The target is a (S)-ureidoglycine aminohydrolase cupin domain-containing protein from Gammaproteobacteria.

Target sequence: MMLKLNTPITLDQLDSWGTVVDLGSTIVEGDANAYGKFTLGTPDQPSSGGYFGVTKSIFRMTYPFSEQATVVKGQVTLTNEDTGEKWTFKEGDSWIVEKGTKVLWQVDTDYFIKHYFSAN

Starting nanobody, numbered sequentially along the chain: QVQLQESGGGLVQPGGSLRLSCAASGDISKFLAMGWYRQSPGKQRELVATISNKGTTKHVYSVKGRFTISRENAKNAWYLQMNSLKPEDTGVYYCHALDKYFRGSWGQGTQVTVSS

Predicted structure:
Amino acid sequence: MMLKLNTPITLDQLDSWGTVVDLGSTIVEGDANAYGKFTLGTPDQPSSGGYFGVTKSIFRMTYPFSEQATVVKGQVTLTNEDTGEKWTFKEGDSWIVEKGTKVLWQVDTDYFIKHYFSAN
Amino acid sequence: QVQLQESGGGLVQPGGSLRLSCAASGDISKFLAMGWYRQSPGKQRELVATISNKGTTKHVYSVKGRFTISRENAKNAWYLQMNSLKPEDTGVYYCHALDKYFRGSWGQGTQVTVSS
Repeated sequence: MMLKLNTPITLDQLDSWGTVVDLGSTIVEGDANAYGKFTLGTPDQPSSGGYFGVTKSIFRMTYPFSEQATVVKGQVTLTNEDTGEKWTFKEGDSWIVEKGTKVLWQVDTDYFIKHYFSAN
Repeated sequence: QVQLQESGGGLVQPGGSLRLSCAASGDISKFLAMGWYRQSPGKQRELVATISNKGTTKHVYSVKGRFTISRENAKNAWYLQMNSLKPEDTGVYYCHALDKYFRGSWGQGTQVTVSS
């Protein structure tokens, strides 16, 4: 299978996933409404990919898988809470994060969208 | 964790049709994704089709125009209508669901055999 990933994309093209709490995160600030659409498999599988969207918020998570992600829309500031490393990512920027990493998410814009690939 | 059970498999001639059903033990309106996968002997399980909680469908290229995924929330079930079946469609078909906590569930599988 080969899939062309569409950009630009908006939250109304994604499905509602409730809030980040429903996905296992802890909200620090904001409503943190979550959205998504799978592009390859699902996160319970050895490999998966998808769009993830979220509204302006601050939340904590522990990564349940290793991930490569690229910013599609908006801006996020991520802090690795195990090391203190902190980076701001804007449209076109990418990151890699290992399973088990504790990350503080700060969604800097009214909403944020990434495309990710994950491995278990 | 939800229980899933496939039905509707069997032996069919090339060009024939089958309708697979997946019955869920719980409320499927709460799933983030539902799908059908298949596994031929000696091969890895591969995606066939998915349907999202919003009703958006996706079919892999080899089944586009022949297979259609659909769902019925009231019956806690989703389906795979398989038309114009080919010998290469032979395999065990599994239904899969992802809940809102990103937990996956698989059915036991139903055999589909396409041969003369």

All structures and effects on binding described here are computed estimates, and none has been tested by experiment.

## Design 1: positions 32 and 98

Leu32Met/Leu98Asn is predicted to bind much more weakly than the starting nanobody, which serves as the first working design. Leu32 in CDR1 originally rests against target Trp17, while Leu98 in CDR3 contacts target Phe38, Thr42, Pro43 and Asp44. The variant cannot be placed reliably on the target. Polar asparagine may suit this partly nonpolar patch poorly, but the two substitutions are not separated.

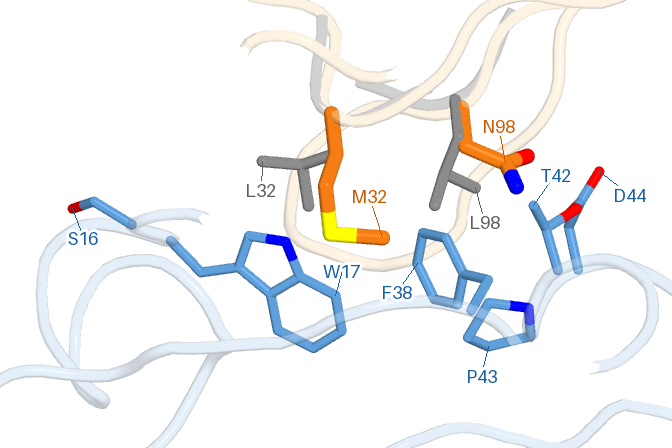
Leu32Met/Leu98Asn laid onto the earlier pose near target Trp17, Phe38 and Pro43, with old side chains gray, new ones orange and target residues blue. The close-ups each come from a single predicted structure, whose polar contacts are dashed; the text goes by what most predictions agree on, which may be fewer bonds.

## Design 2: positions 32 and 52

With Leu32Gly/Ser52Tyr, predicted affinity falls sharply, and no dependable complex emerges. Glycine removes the side chain that meets target Trp17. In CDR2, tyrosine replaces a serine hydrogen-bonded to target Asp15 and carries its own hydroxyl much farther from the backbone. Either change could account for the result.

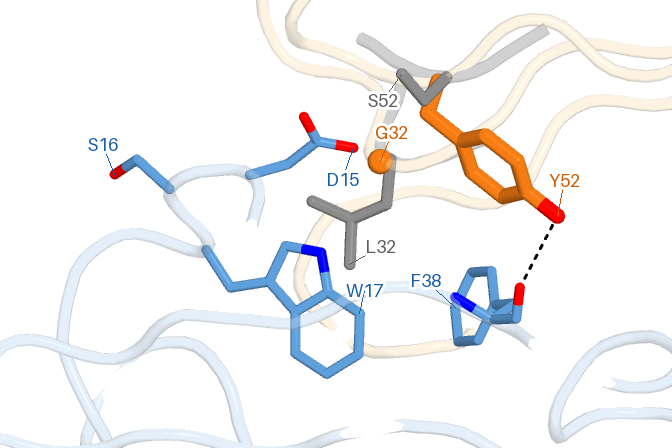
Leu32Gly/Ser52Tyr near target Asp15, Ser16, Trp17 and Phe38.

## Design 3: positions 32 and 98

Leu32Gln/Leu98Phe is a far poorer predicted binder, with an uncertain position on the target. Glutamine brings a polar amide to the contact with target Trp17. Phenylalanine keeps position 98 hydrophobic, but its rigid ring may not fit where leucine lies between target Phe38 and Pro43.

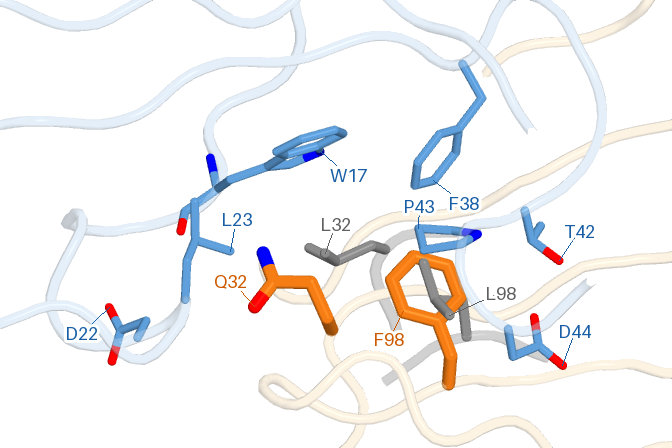
Leu32Gln/Leu98Phe near target Trp17, Phe38, Thr42 and Pro43.

## Design 4: position 104

Gly104Lys in CDR3 is predicted to be severely damaging. The glycine only grazes target Asp44, and although lysine could in principle pair with that carboxylate, the variant has no well-defined binding mode. The slight original contact does not explain so large an effect. Space may be limited here, or the loop may need glycine's backbone freedom.

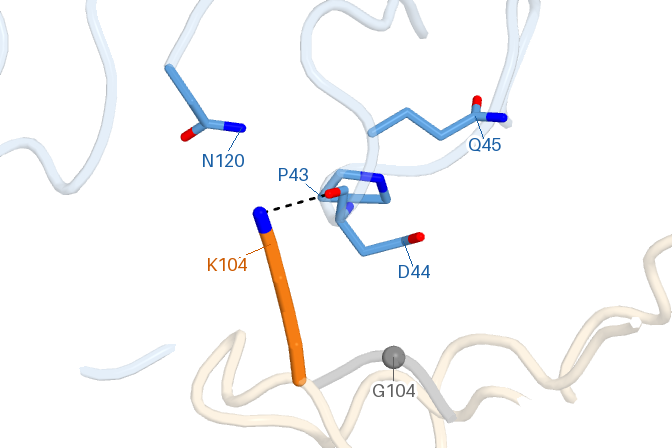
Gly104Lys near target Pro43, Asp44 and Gln45.

## Design 5: positions 52 and 98

For Ser52Lys/Leu98Tyr, predicted affinity is far lower, and the complex is not modeled convincingly. Lysine complements the charge of target Asp15 but is much longer than the serine that bonds to it. Tyrosine again puts a ring in leucine's place beside target Phe38 and Pro43. Both add bulk at established contacts, so crowding is a plausible cause.

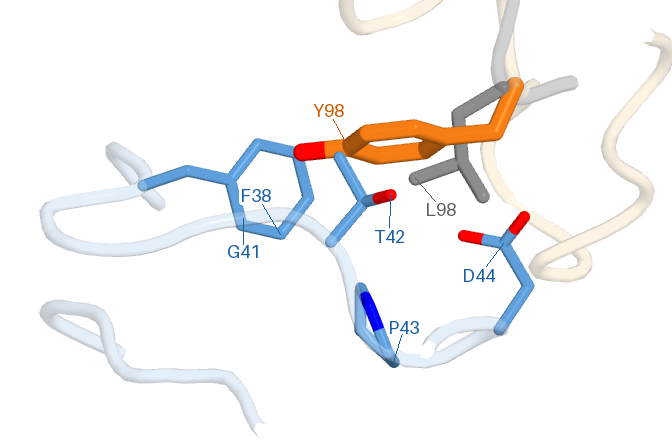
Leu98Tyr laid onto the earlier pose near target Phe38, Thr42, Pro43 and Asp44.

## Design 6: position 104

Gly104Asn is predicted to bind far more weakly, again without a reliable placement. Asparagine is neutral and shorter than lysine, so charge and length alone are unlikely to explain the shared outcome. This spot beside target Asp44 appears to favor having no side chain.

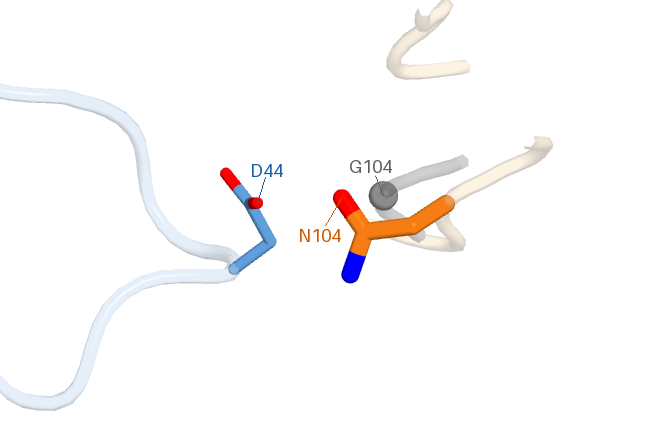
Gly104Asn beside target Asp44.

## Design 7: positions 30 and 101

Lys30Ser/Tyr101Leu is predicted to be advantageous and becomes the working design. Position 30 in CDR1 has no persistent target contact with either residue. In CDR3, Tyr101 only brushes target Asp22, whereas leucine settles against target Leu23, and the binder's neighboring Lys100 gains contact with target Asp22. The leucine pairing on this short target helix is a likely source of the gain, although neither substitution is examined alone.

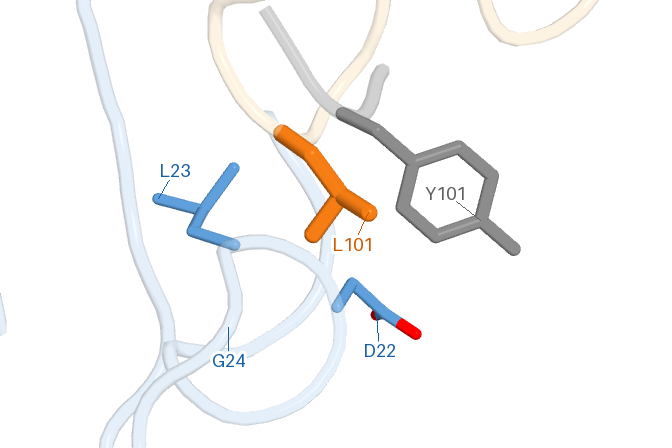
Tyr101Leu near target Asp22, Leu23 and Gly24.

## Design 8: position 96

His96Thr greatly decreases predicted affinity relative to the new working design. This CDR3 histidine lies against target Thr42 and forms a hydrogen bond with target Asp44, and without it the binder's position becomes uncertain. Threonine can also form hydrogen bonds but is probably too short to reproduce these interactions.

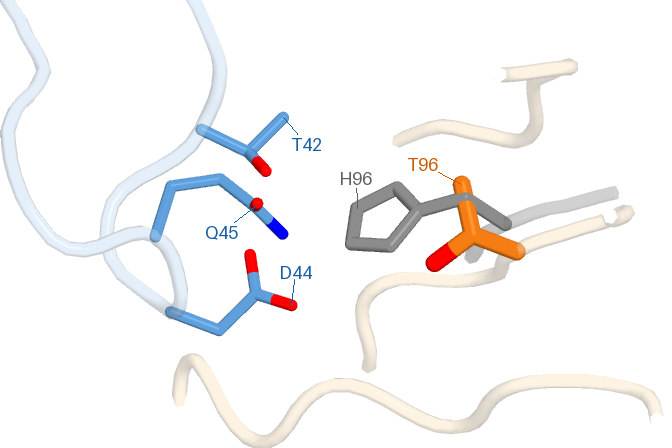
His96Thr near target Thr42, Asp44 and Gln45.

## Design 9: positions 100 and 103

Lys100Glu/Arg103Glu is a much poorer predicted binder and yields no credible complex. In CDR3, Lys100 contacts target Asp22 and Leu23, while Arg103 lightly touches target Asp44. Both substitutions turn a positive charge negative near a target aspartate, making repulsion a reasonable explanation, though the share of each is unknown.

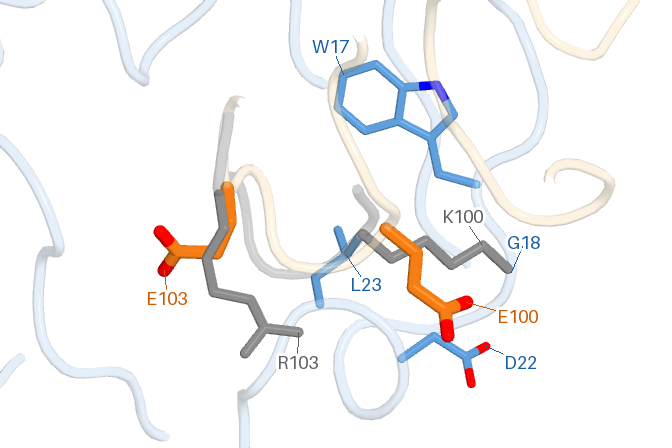
Lys100Glu/Arg103Glu laid onto the earlier pose near target Trp17, Asp22 and Leu23.

## Design 10: position 53

Asn53Ile in CDR2 is predicted to bind more tightly and is carried forward. The asparagine's hydrogen bond to the backbone of target Ser16 gives way to contact between isoleucine and target Asp15. The binder's framework Trp106 also loses its contact with target Gln45. These changes do not clearly explain the gain, but the exposed hydrogen bond may have been worth little, since water can supply a similar one.

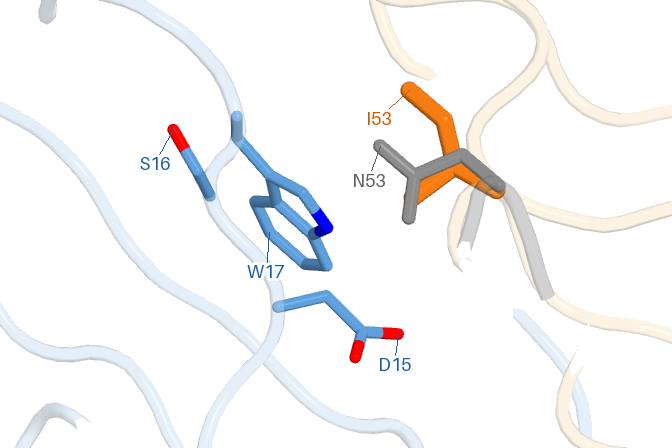
Asn53Ile near target Asp15, Ser16 and Trp17.

## Design 11: positions 58 and 104

Lys58Tyr/Gly104Arg is predicted to be highly damaging, leaving the binding mode unresolved. Lys58 in CDR2 has only marginal contact with target Phe38 and Thr39, as Gly104 has with target Asp44. Given the earlier results at position 104, arginine could be sufficient to cause the loss, so little can be concluded about the tyrosine.

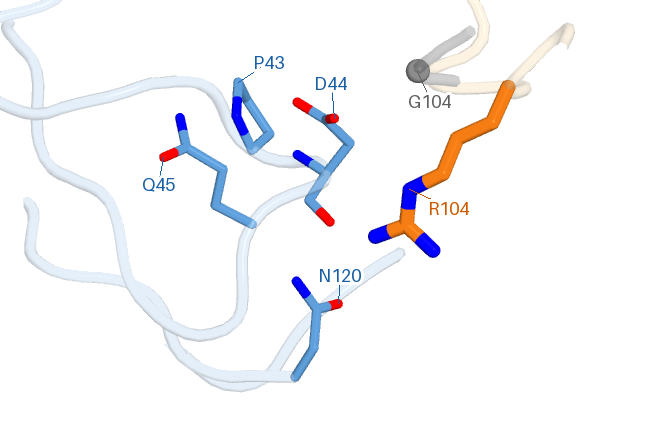
Gly104Arg near target Pro43, Asp44 and Gln45.

## Design 12: positions 33 and 101

With Ala33Asp/Leu101Ser, predicted affinity is lower. Aspartate in CDR1 keeps alanine's contact with target Phe38 and also reaches target Thr42, but it places a charge against an aromatic ring. Serine at position 101 has no lasting contact with the target, and both it and the binder's Lys100 lose touch with target Leu23. Uncovering that leucine and partly burying a carboxylate could each contribute.

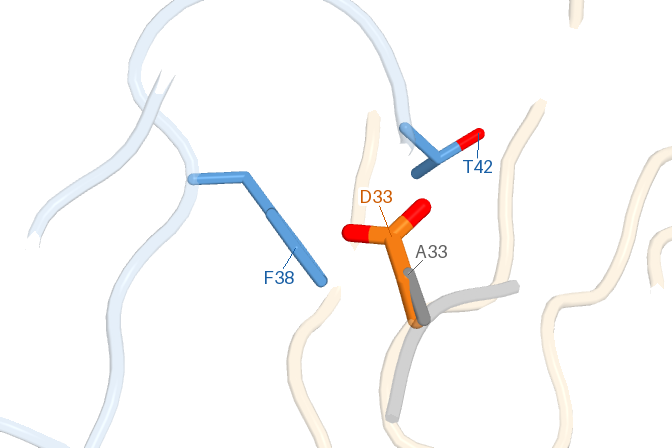
Ala33Asp near target Phe38 and Thr42.

## Design 13: position 56

Thr56Ser in CDR2 is predicted to be tolerated, with essentially unchanged affinity, and is not retained. Neither residue engages the target consistently, so removing a methyl group plausibly matters little. The binder's Ile53 loses its contact with target Asp15 at no evident cost, suggesting that this contact is not the main reason isoleucine is favored.

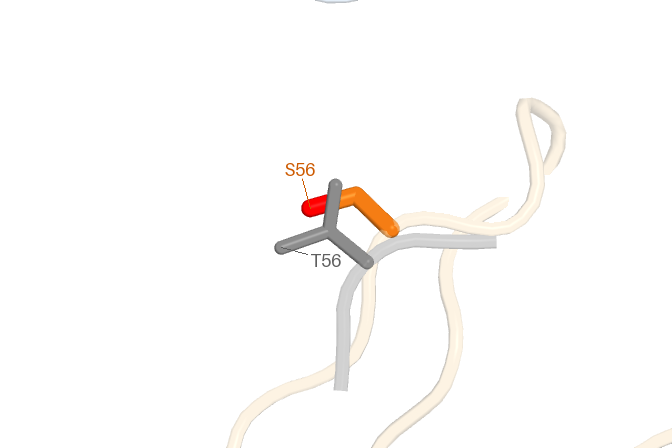
Thr56Ser, with no target residue close enough to be drawn.

## Design 14: positions 32 and 52

Leu32Phe/Ser52Arg is predicted to bind much more weakly, and its placement is unreliable. In the working design, Leu32 touches both Trp17 and Phe38 of the target, and Ser52 still bonds to target Asp15. An added aromatic ring and a salt bridge are chemically attractive here, but either larger side chain may exceed the available space.

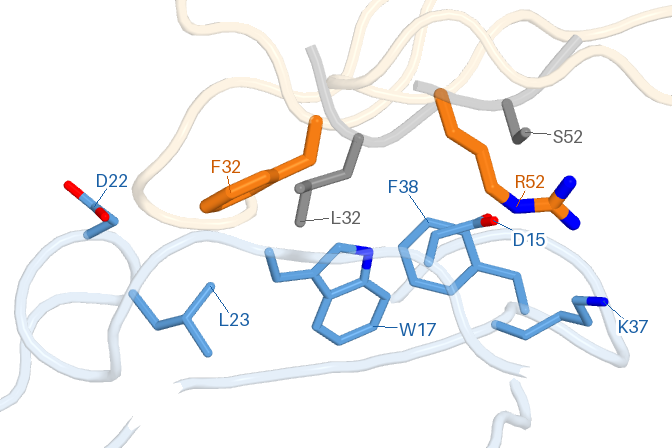
Leu32Phe/Ser52Arg near target Asp15, Trp17 and Phe38.

## Design 15: position 54

Lys54His in CDR2 leaves predicted affinity about the same, and the working design stands. Like lysine, histidine lies against target Asp15, and it adds a hydrogen bond to the backbone of target Ser16. The new bond may offset the loss of lysine's charge, or neither side chain may contribute much.

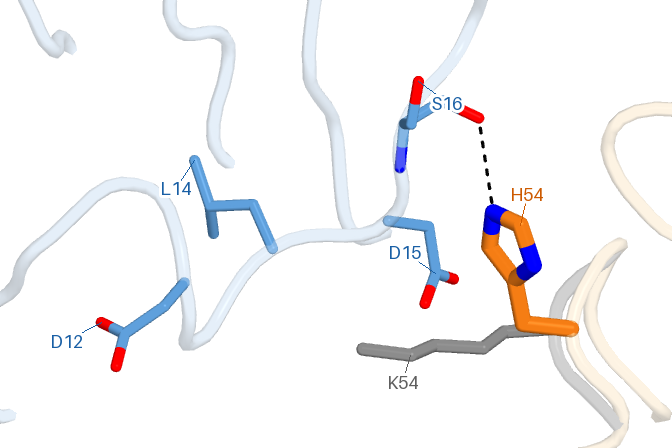
Lys54His near target Leu14, Asp15 and Ser16.

## Design 16: positions 98 and 104

Leu98Glu/Gly104Asn sharply decreases predicted affinity, and no trustworthy arrangement of the two proteins is found. Glutamate introduces a negative charge where leucine meets target Phe38, Pro43 and the likewise negative Asp44. That chemistry looks unfavorable, but Gly104Asn alone has a similar outcome in Design 6, so the glutamate's effect cannot be distinguished.

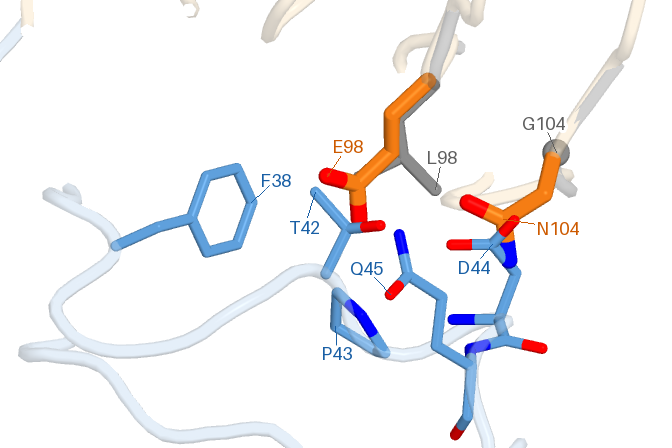
Leu98Glu/Gly104Asn laid onto the earlier pose near target Phe38, Pro43 and Asp44.

## Design 17: positions 53 and 54

Ile53Met/Lys54Gly is a better predicted binder and becomes the working design. Both original side chains lie against target Asp15. Methionine instead skims target Asp15, Ser16 and Trp17, while the backbone of Gly54 forms a hydrogen bond with target Asp15. Glycine may let CDR2 turn a backbone amide toward the carboxylate, although the benefit can be assigned only to the pair.

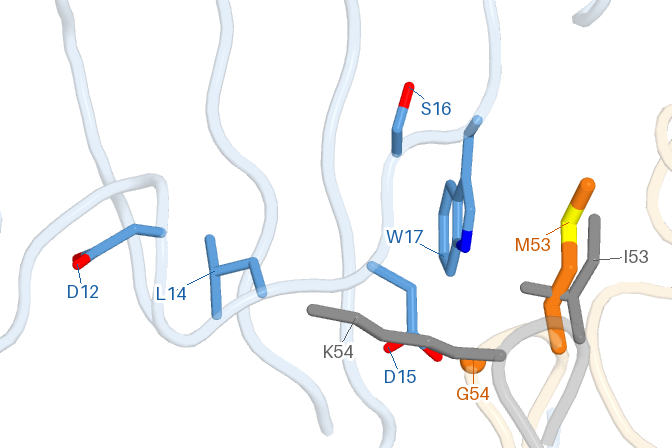
Ile53Met/Lys54Gly near target Asp15, Ser16 and Trp17.

## Design 18: positions 33 and 100

For Ala33Thr/Lys100Leu, predicted affinity is much lower. Threonine preserves the contact with target Phe38, and leucine preserves those with target Asp22 and Leu23. However, leucine cannot make the hydrogen bond that Lys100 now donates to the backbone of target Trp17. The binder also loses a hydrogen bond from Lys58 to the target Phe38 backbone and the contact of Phe102 with target Leu23. These wider losses suggest a shifted fit, which could stem from added bulk at position 33 or the missing amine at position 100.

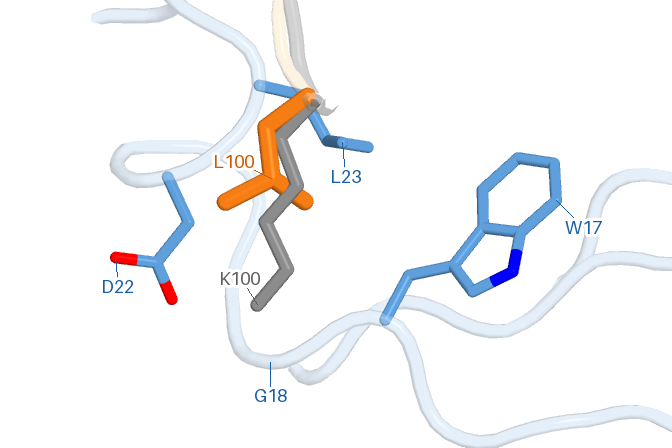
Lys100Leu near target Trp17, Gly18, Asp22 and Leu23.

## Design 19: positions 98 and 102

Leu98Gly/Phe102Leu is predicted to be strongly damaging, with no settled position on the target. Glycine removes the side chain spanning target Phe38, Thr42, Pro43 and Asp44. Leucine replaces the CDR3 ring that contacts target Trp17, Leu23 and Pro43. Together they probably strip too much nonpolar surface from the interface.

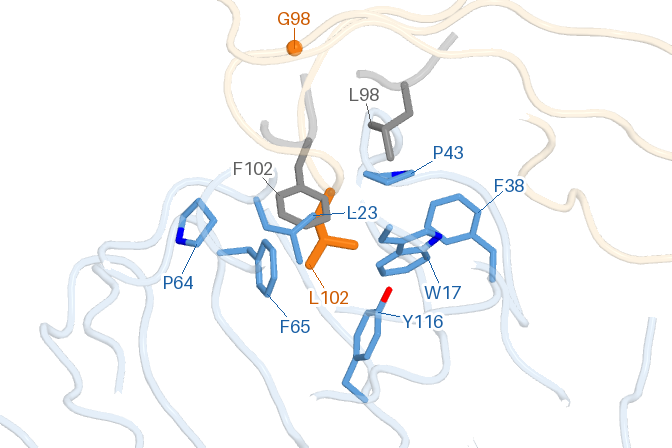
Leu98Gly/Phe102Leu near target Trp17, Leu23, Phe38 and Pro43.

## Final design and target preferences

The best design overall is Design 17, which differs from the starting nanobody by Lys30Ser/Asn53Met/Lys54Gly/Tyr101Leu. Its predicted affinity is far higher, and its interface is modeled with confidence.

Final sequence: QVQLQESGGGLVQPGGSLRLSCAASGDISSFLAMGWYRQSPGKQRELVATISMGGTTKHVYSVKGRFTISRENAKNAWYLQMNSLKPEDTGVYYCHALDKLFRGSWGQGTQVTVSS

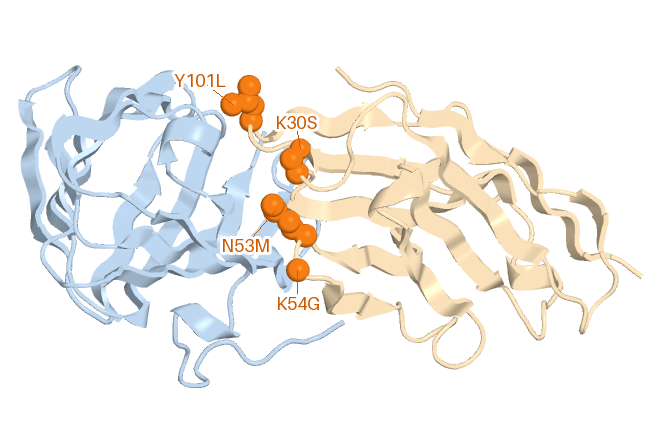
The final complex, with the target pale blue, the binder pale orange and side chains that differ from the start shown as orange spheres.

The predictions favor closely fitting nonpolar side chains over the target's Trp17, Leu23, Phe38 and Pro43. The binder supplies Leu32 against Trp17 and Phe38, a small Ala33 against Phe38, Leu98 across Phe38 and the Thr42 to Asp44 loop, Leu101 against Leu23, and Phe102 against Trp17, Leu23 and Pro43. Every variant altering Leu32, Ala33, Leu98 or Phe102 is a poorer predicted binder, although each carries a second substitution.

Around this patch, the models favor hydrogen-bonding groups with the appropriate reach. Target Asp15 pairs with the binder's short Ser52 and its Gly54 backbone, next to a nonpolar residue at binder position 53. Binder His96 bonds to target Asp44, and framework Tyr37 to target Gln45. The binder's Lys58 and Lys100 reach the backbones of target Phe38 and Trp17, respectively, with Lys100 also lying beside target Asp22.

The clearest changes to avoid, each predicted to be damaging on its own, are replacing Gly104 and shortening His96 to threonine. Paired substitutions also argue against bulky residues at binder position 52, acidic residues near target Asp22 and Asp44, and polar replacements in the nonpolar patch. A nearby target aspartate is not reason enough to add a positive charge, as the predictions appear to reward fit ahead of charge complementarity.